# Mutating a minibinder against a Flavobacterium RidA family protein

The target is a RidA family protein from Flavobacterium sp.

Target sequence: MSNRKFITTGVNIPKTSAPISQAVVAGNYCHISGQISVDSEGKFIDGTIEEQTELAFNNLLAVLKKTGFSINEIVFIDIAFTNLKDLEFVNPYFDSLFEVARKPARTIYQAAALPAGAKIKVMAIAIKDNI

Starting binder: DDDSEIYVRVAVYEYKNGKFVVYANVFEDDDGAVELLKSYRASDIPDGSVVEFHVTDVPNADDFDVYVKVKAN

Backbone model:
């Protein structure tokens, strides 16, 4: 019997008219929808790649907090760019977020476009252990 | 009393052009549940510089400063 929780709203979670949940929790797994550089009202905030990265990850971490999962429990990060050369500016930030021994698996790629003209979009999968 | 802990993790990264970026991240650890409260960035930092971050608006903590000396290996 599956017990799934669908997270759509919450404090500091960006509002969206898109037909999605911001996160779905299924058992000990958590899937977080892709996040871009938007404020809490869902308005796109343009900026440098560093600025957009920080806000996109803040949104992702705000959603993660609402699910009850911790940064330490992220196991996978997907990062889409509109310009792959931006990875060099994102890697230092990415490295700063995670403990050395617990860095998540990651995929990166260049997309033709991202919503609202964003430079970066990030999603995550987190897993709770029984340890 | 509150059992949560506030701590700062500093990350320093050297680019190939010899400049640095410095992050100071403020975390809360609430019984194993880790949350990022604030992230500060200083960019285009020359070798040998000292970077200062003024940390404010952290719950249950007074304001404090973080000083980071940047030096190439």
């Amino acid at each position: 019997m599956s017990n799934r929780k669908f997270i759509t709203t919450g404090v500091n979670i960006p509002k969206t008219s898109a037909p999605i949940s911001q996160a779905v929790v299924a058992g000990n797994y958590c899937h977080i929808s892709g996040q871009i550089s938007v404020d809490s009202e869902g308005k796109f905030i343009d900026g440098t790649i560093e600025e957009q990265t920080e806000l996109a990850f803040n949104n992702l971490l705000a959603v993660l907090k609402k699910t009850g999962f911790s940064i330490n429990e992220i196991v996978f990060i997907d990062i889409a760019f509109t310009n792959l050369k931006d990875l060099e500016f994102v890697n230092p930030y990415f490295d700063s977020l995670f403990e050395v021994a617990r860095k998540p698996a990651r995929t990166i790629y260049q997309a033709a476009a991202l919503p609202a003209g964003a430079k970066i979009k990030v999603m995550a999968i987190a897993i709770k252990d029984n340890i | 009393d509150d059992d949560s802990e506030i701590y700062v993790r500093v990350a320093v990264y050297e680019y190939k052009n010899g400049k640095f970026v410095v992050y100071a991240n403020v975390f809360e650890d609430d019984d194993g549940a880790v949350e990022l409260l604030k992230s500060y960035r200083a960019s285009d930092i020359p070798d040998g510089s000292v970077v200062e971050f003024h940390v404010t608006d952290v719950p249950n903590a007074d304001d404090f400063d973080v000083y980071v000396k940047v030096k190439a290996n």

None of these binders has been made or tested, so every structure and outcome here is a prediction.

## Ala33Gly and Leu36Glu

What happens when the binder's third strand takes Ala33Gly and Leu36Glu?

Result: By the model, this mutant is much less likely to bind than the starting design, which remains the template for further mutations. Binder Ala33 only grazes target Ser70, while Leu36 rests against Leu61 on a target helix. The mutant cannot be placed reliably. A charge facing leucine is probably costly, though glycine may also loosen the strand.

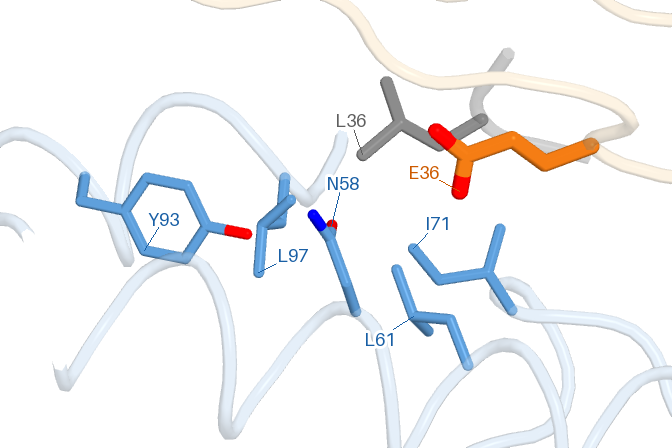
Leu36Glu near target Leu61, Ile71 and Leu97, with the old side chain in gray, the new one in orange and target residues in blue. Each close-up shows one of several predicted models, with close polar atoms joined by dashes; the text counts only contacts that most of the models share.

## Arg9Leu and Arg41His

How does the binder respond to Arg9Leu in strand 1 and Arg41His in strand 3?

Result: Binding becomes far less likely in the model. In the template, Arg9 hydrogen-bonds to the backbone of target Leu97, and Arg41 lies against target Glu50 and forms a salt bridge with Glu54. The mutant's position is uncertain. Leucine's side chain cannot hydrogen-bond, and histidine is short and usually neutral, so either could be responsible.

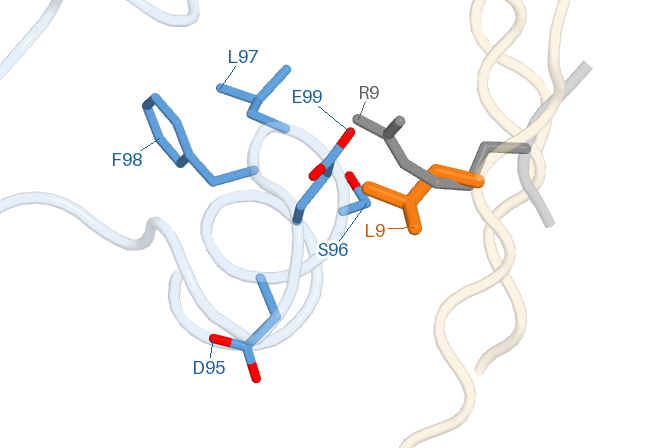
Arg9Leu beside target Ser96, Leu97 and Glu99.

## Ala11Leu and Arg41Tyr

What about Ala11Leu in strand 1, together with Arg41Tyr?

Result: The model finds this mutant about as likely to bind as the template, which stays. Binder Ala11 touches target Ser96, and leucine extends that contact to Pro92 and Asp95. Tyr41 keeps the contact with target Glu50 but loses the salt bridge to Glu54. A gain may be offsetting a loss, or both mutations may matter little.

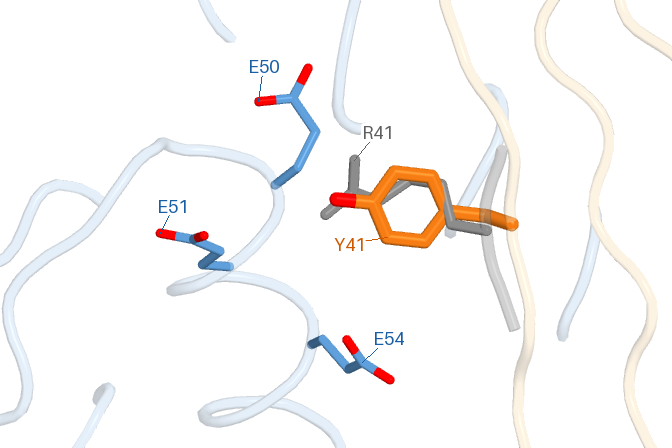
Arg41Tyr beside target Glu50, Glu51 and Glu54.

## Leu36Phe and Ser39Leu

What do Leu36Phe and Ser39Leu, two larger side chains on strand 3, do?

Result: They leave the binder much less likely to bind, by the model. The template's Leu36 meets target Leu61, and its Ser39 brushes target Tyr93. No dependable arrangement emerges for the mutant. Phenylalanine is still hydrophobic, so crowding at one or both positions is a plausible explanation.

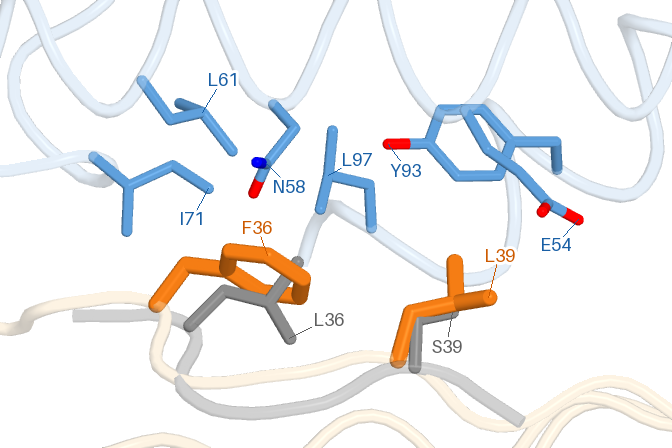
Leu36Phe and Ser39Leu near target Leu61, Ile71 and Tyr93.

## Tyr15Lys and Phe27Arg

How do Tyr15Lys in strand 1 and Phe27Arg in strand 2 fare?

Result: The predicted chance of binding falls. Binder Tyr15 covers target Phe89 and Pro92, and binder Phe27 leans on target Ile71. The model cannot say where the mutant sits. Both mutations bring a flexible, charged side chain to a nonpolar patch, which probably suits neither site.

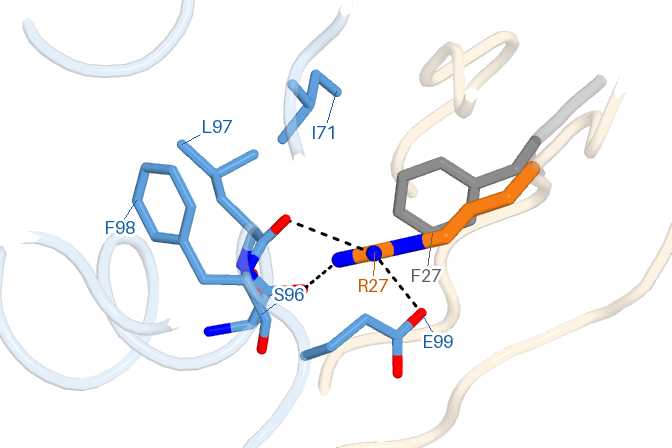
Phe27Arg near target Ile71, Leu97 and Phe98.

## Tyr13Leu

What does Tyr13Leu do alone in strand 1?

Result: This mutant is less likely to bind, according to the model. The binder's Tyr13 ring lies against target Pro92, and with leucine the complex is no longer well defined. Flat aromatic rings often stack well on proline, so shape may count for more here than hydrophobicity.

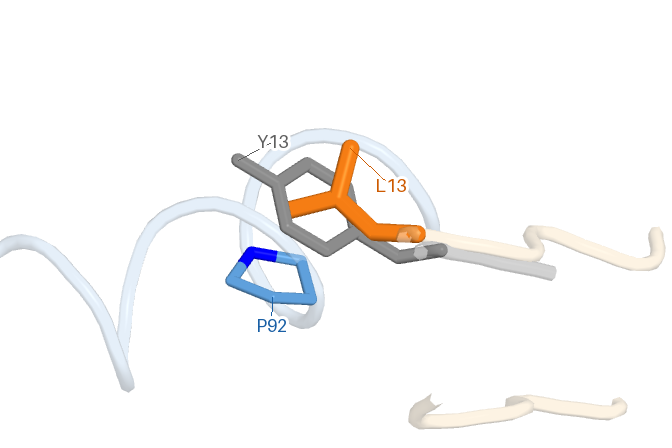
Tyr13Leu beside target Pro92.

## Tyr23Pro and Glu35Gly

What follows from Tyr23Pro in strand 2 and Glu35Gly in strand 3?

Result: The model rates binding as far less likely. Binder Tyr23 spans target Pro92, Tyr93 and Ser96, while Glu35 lies along target Lys65 and pairs with its charge. The mutant has no trustworthy placement. Both side chains are gone, and proline and glycine tend to destabilize strands, so the fold may suffer too.

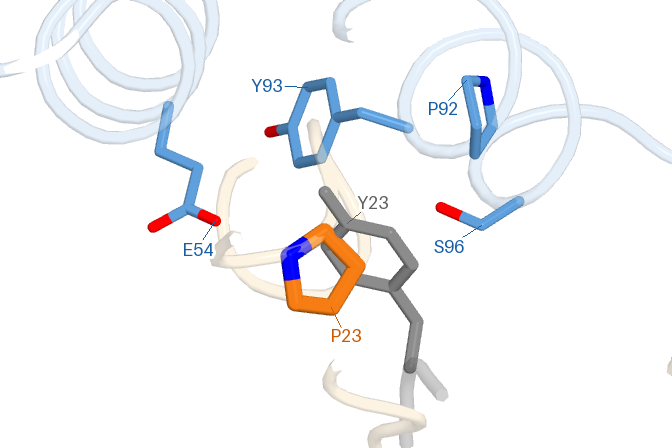
Tyr23Pro, laid onto the earlier design's pose, near target Glu54, Pro92, Tyr93 and Ser96.

## Ala11Val

What is the effect of Ala11Val by itself?

Result: The mutant is more likely to bind, by the model, and becomes the template. Where alanine touches only target Ser96, valine also reaches Asp95. Its branched side chain suits a strand and may fill a small gap against the target helix. Leucine reaches further without a net gain, but it comes paired with Arg41Tyr, so the comparison is imperfect.

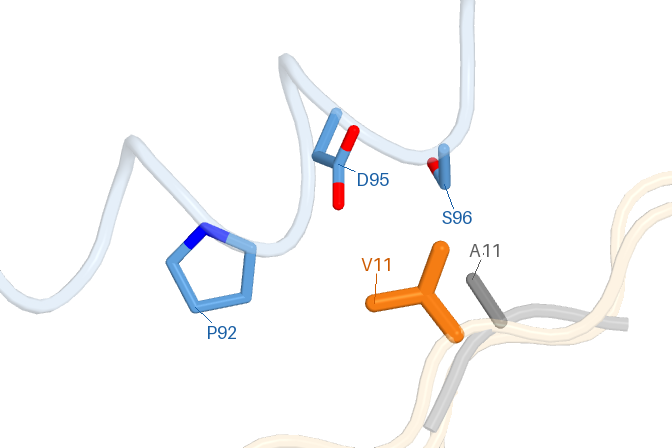
Ala11Val beside target Pro92, Asp95 and Ser96.

## Arg9Ile and Tyr15Lys

With Val11 in place, how do Arg9Ile and Tyr15Lys perform?

Result: Modelled binding is much less likely. In this template, Arg9 hydrogen-bonds to the backbone of target Ser96 and Leu97 and touches Glu99, while Tyr15 contacts target Phe89. The mutant's docking is unresolved. Isoleucine cannot supply arginine's hydrogen bonds, and lysine is probably a poor partner for phenylalanine here.

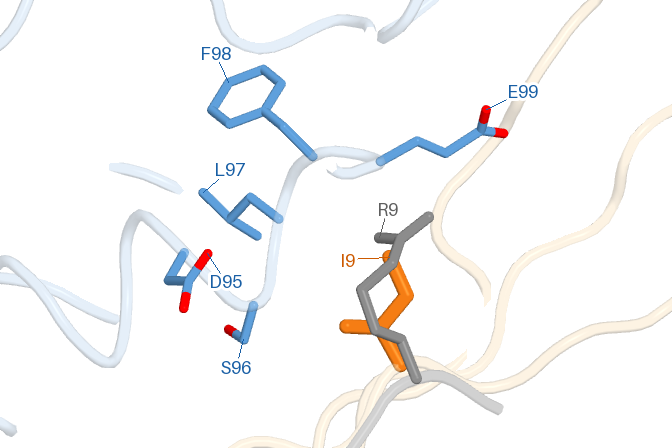
Arg9Ile near target Ser96, Leu97 and Glu99.

## Tyr15Asp and Arg41Tyr

What if Tyr15Asp accompanies Arg41Tyr?

Result: This pair is far less likely to bind than the template, in the model's view. Binder Asp15 gives up tyrosine's contact with target Phe89 and finds no lasting replacement. Tyr41 loses the salt bridge to target Glu54 and only skims Glu50. A new salt bridge from binder Lys16 to target Glu88 does not compensate. Since Arg41Tyr is tolerated alongside Ala11Leu, Asp15 is the stronger suspect.

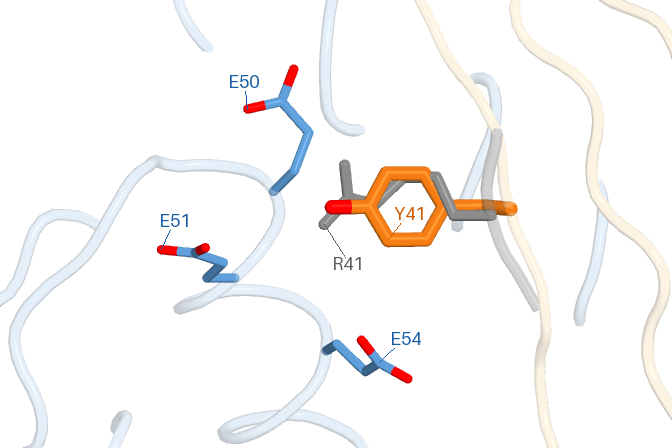
Arg41Tyr next to target Glu50, Glu51 and Glu54.

## Tyr13His and Ala24Leu

Where do Tyr13His in strand 1 and Ala24Leu in strand 2 lead?

Result: The model makes this mutant more likely to bind, and both mutations join the template. Binder His13 lies against target Pro92 just as tyrosine does, consistent with a ring being useful there. Neither alanine nor leucine at binder position 24 keeps a contact with the target. The contacts do not explain the gain, and neither mutation can be credited alone.

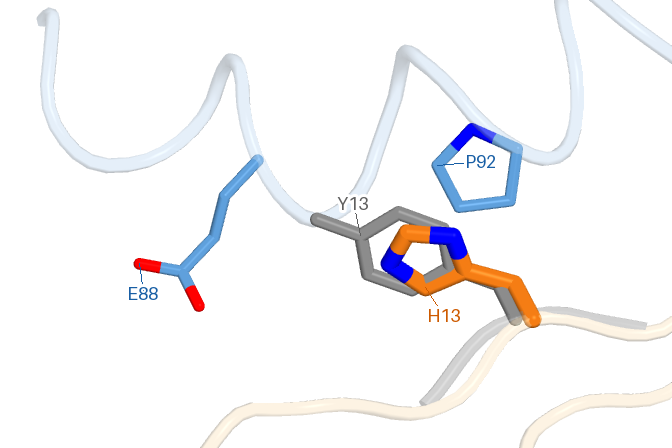
Tyr13His beside target Glu88 and Pro92.

## Arg9Leu and Ala33Lys

How does the updated template take Arg9Leu with Ala33Lys?

Result: It becomes less likely to bind, by the model. Binder Leu9 touches target Ser96, but arginine's hydrogen bond to that residue's backbone disappears, as does its contact with Glu99. Lys33, like alanine, only grazes target Ser70. The visible losses point toward position 9, although lysine's effect is not isolated.

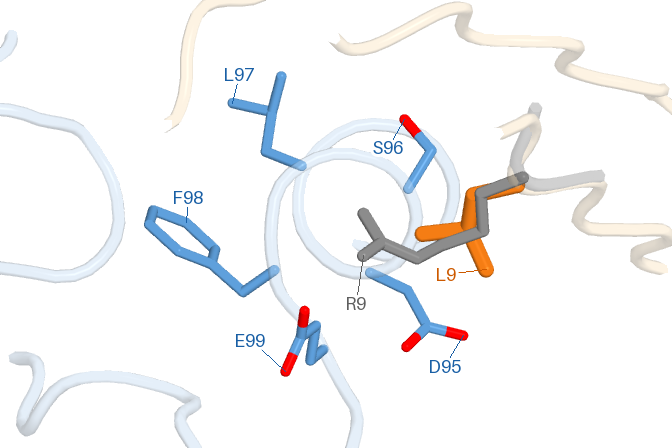
Arg9Leu near target Ser96, Leu97 and Glu99.

## Gly32Ala and Glu35Leu

What comes of Gly32Ala, in a binder loop, plus Glu35Leu?

Result: The predicted likelihood of binding drops sharply. The template's Gly32 makes a backbone hydrogen bond to target Asn72, and Glu35 forms its salt bridge with target Lys65. The mutant cannot be positioned with any certainty. Leucine has no charge to offer the lysine, and alanine may resist a loop shape that glycine permits.

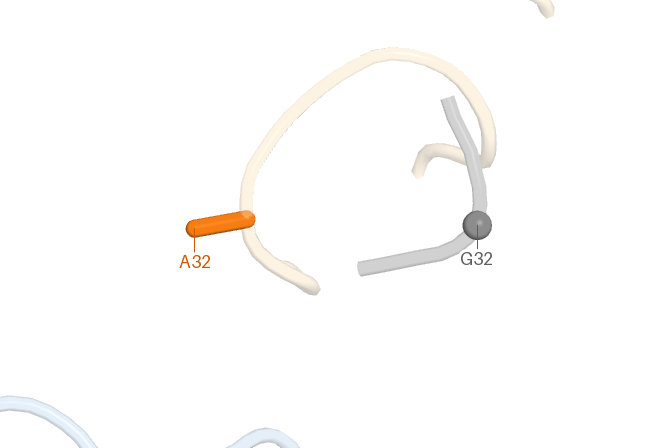
Gly32Ala, laid onto the earlier design's pose, with no target residue close enough to be drawn.

## Tyr15Lys and Leu36Ile

How does Tyr15Lys behave alongside Leu36Ile?

Result: By the model, the mutant is much less likely to bind. Binder Lys15 still touches target Phe89 but loses Pro92. Ile36 meets target Ile71 instead of Leu61, and binder Phe27 loses its own contact with Ile71. Binder Lys16 gains a salt bridge to target Glu88, which is not enough. Isoleucine branches closer to the backbone than leucine, and that may upset the hydrophobic fit, though Lys15 could share the blame.

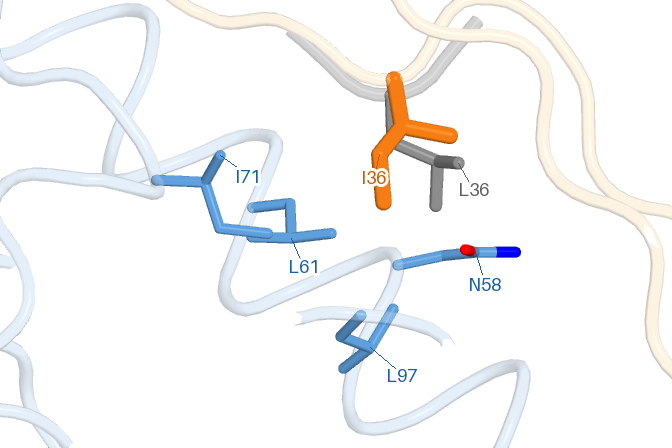
Leu36Ile among target Asn58, Leu61, Ile71 and Leu97.

## Tyr15Leu and Lys16Ser

What happens with Tyr15Leu and, in the adjoining loop, Lys16Ser?

Result: Binding is more likely, the model predicts, and this mutant becomes the template. Binder Leu15 keeps target Phe89 and trades Pro92 for Glu88. Lys16 has no persistent contact in the previous template, whereas Ser16 hydrogen-bonds to target Glu88 through both backbone and side chain.

Elsewhere, binder His13 now touches and hydrogen-bonds to target Asp95, and binder Tyr23 gains a hydrogen bond to target Glu54. The smaller pair may let the binder settle more snugly while keeping a nonpolar partner for Phe89, but their contributions cannot be separated.

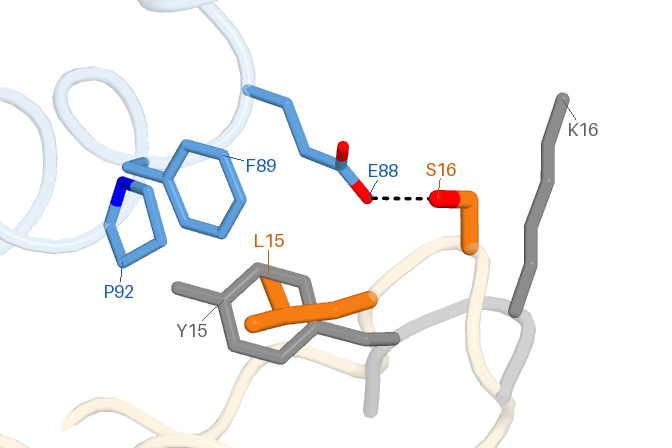
Tyr15Leu and Lys16Ser beside target Glu88, Phe89 and Pro92.

## Asn17Ser and Ser39Thr

What do Asn17Ser in that same loop and Ser39Thr in strand 3 change?

Result: The modelled chance of binding is essentially unchanged, so neither is kept. Binder Ser17 brushes target Glu88, where asparagine has no regular contact. Thr39, with its extra methyl group, turns serine's glancing touch on target Tyr93 into a fuller one. These added contacts bring no evident benefit.

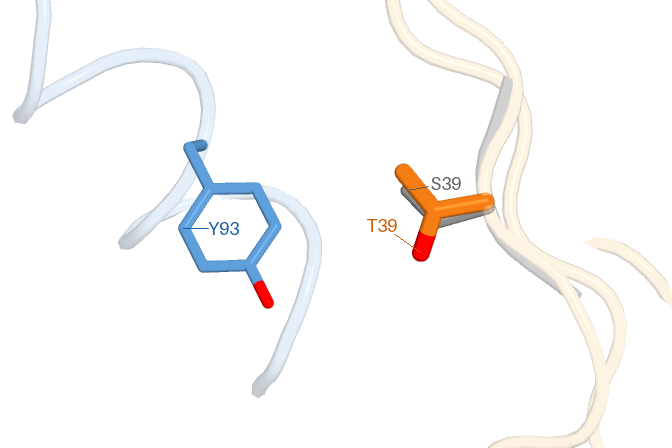
Ser39Thr beside target Tyr93.

## Phe27Arg

What does Phe27Arg do on its own?

Result: It makes the binder far less likely to bind, by the model. The template's Phe27 sits against target Ile71 and Leu97, and the arginine mutant finds no convincing placement. Here the loss belongs to a single mutation, probably because a charged group replaces a ring nestled against hydrophobic side chains.

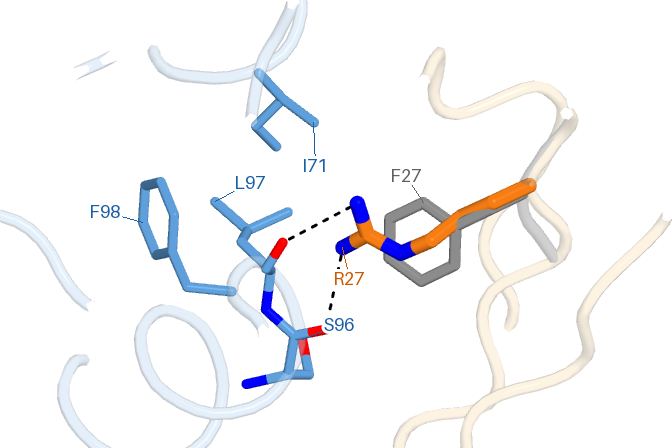
Phe27Arg near target Ile71, Ser96, Leu97 and Phe98.

## The final design

The best design carries Ala11Val, Tyr13His, Tyr15Leu, Lys16Ser and Ala24Leu. The model finds it far more likely to bind than the starting design and is confident of its interface.

Final binder: DDDSEIYVRVVVHELSNGKFVVYLNVFEDDDGAVELLKSYRASDIPDGSVVEFHVTDVPNADDFDVYVKVKAN

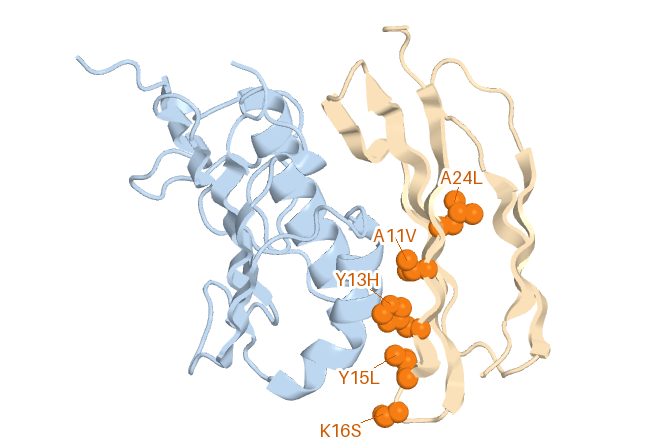
The whole final complex, with the target in pale blue, the binder in pale orange and the side chains that differ from the start as orange spheres.

## What this target wants from a binder

The predictions favor a sheet that fits closely along the target's helical stretch from Glu88 to Leu97. On the binder, that means valine at 11 against target Asp95 and Ser96, a ring such as histidine at 13 over Pro92, and leucine at 15 against Phe89, paired with serine at 16 to hydrogen-bond with Glu88. Binder Val21, Tyr23 and Asn25 complete this surface, though Val21 and Asn25 are never varied.

The target's hydrophobic Leu61, Ile71 and Leu97 appear best served by binder Leu36 and Phe27. Around them, the favored design keeps polar contacts: binder Arg9 to the backbone of target Ser96, Glu35 to Lys65, Arg41 to Glu54, and the backbones of Gly32 and Val34 to Asn72 and Ser70. The Arg41 salt bridge may be dispensable, since a mutant without it holds level.

The predictions argue most directly against arginine at binder position 27 and leucine at 13. With less certainty, because these mutations come in pairs, they also disfavor a charge at 15, a nonpolar residue at 9, a change of shape or charge at 36, removing the acid at 35, and proline or glycine in the contacting strands.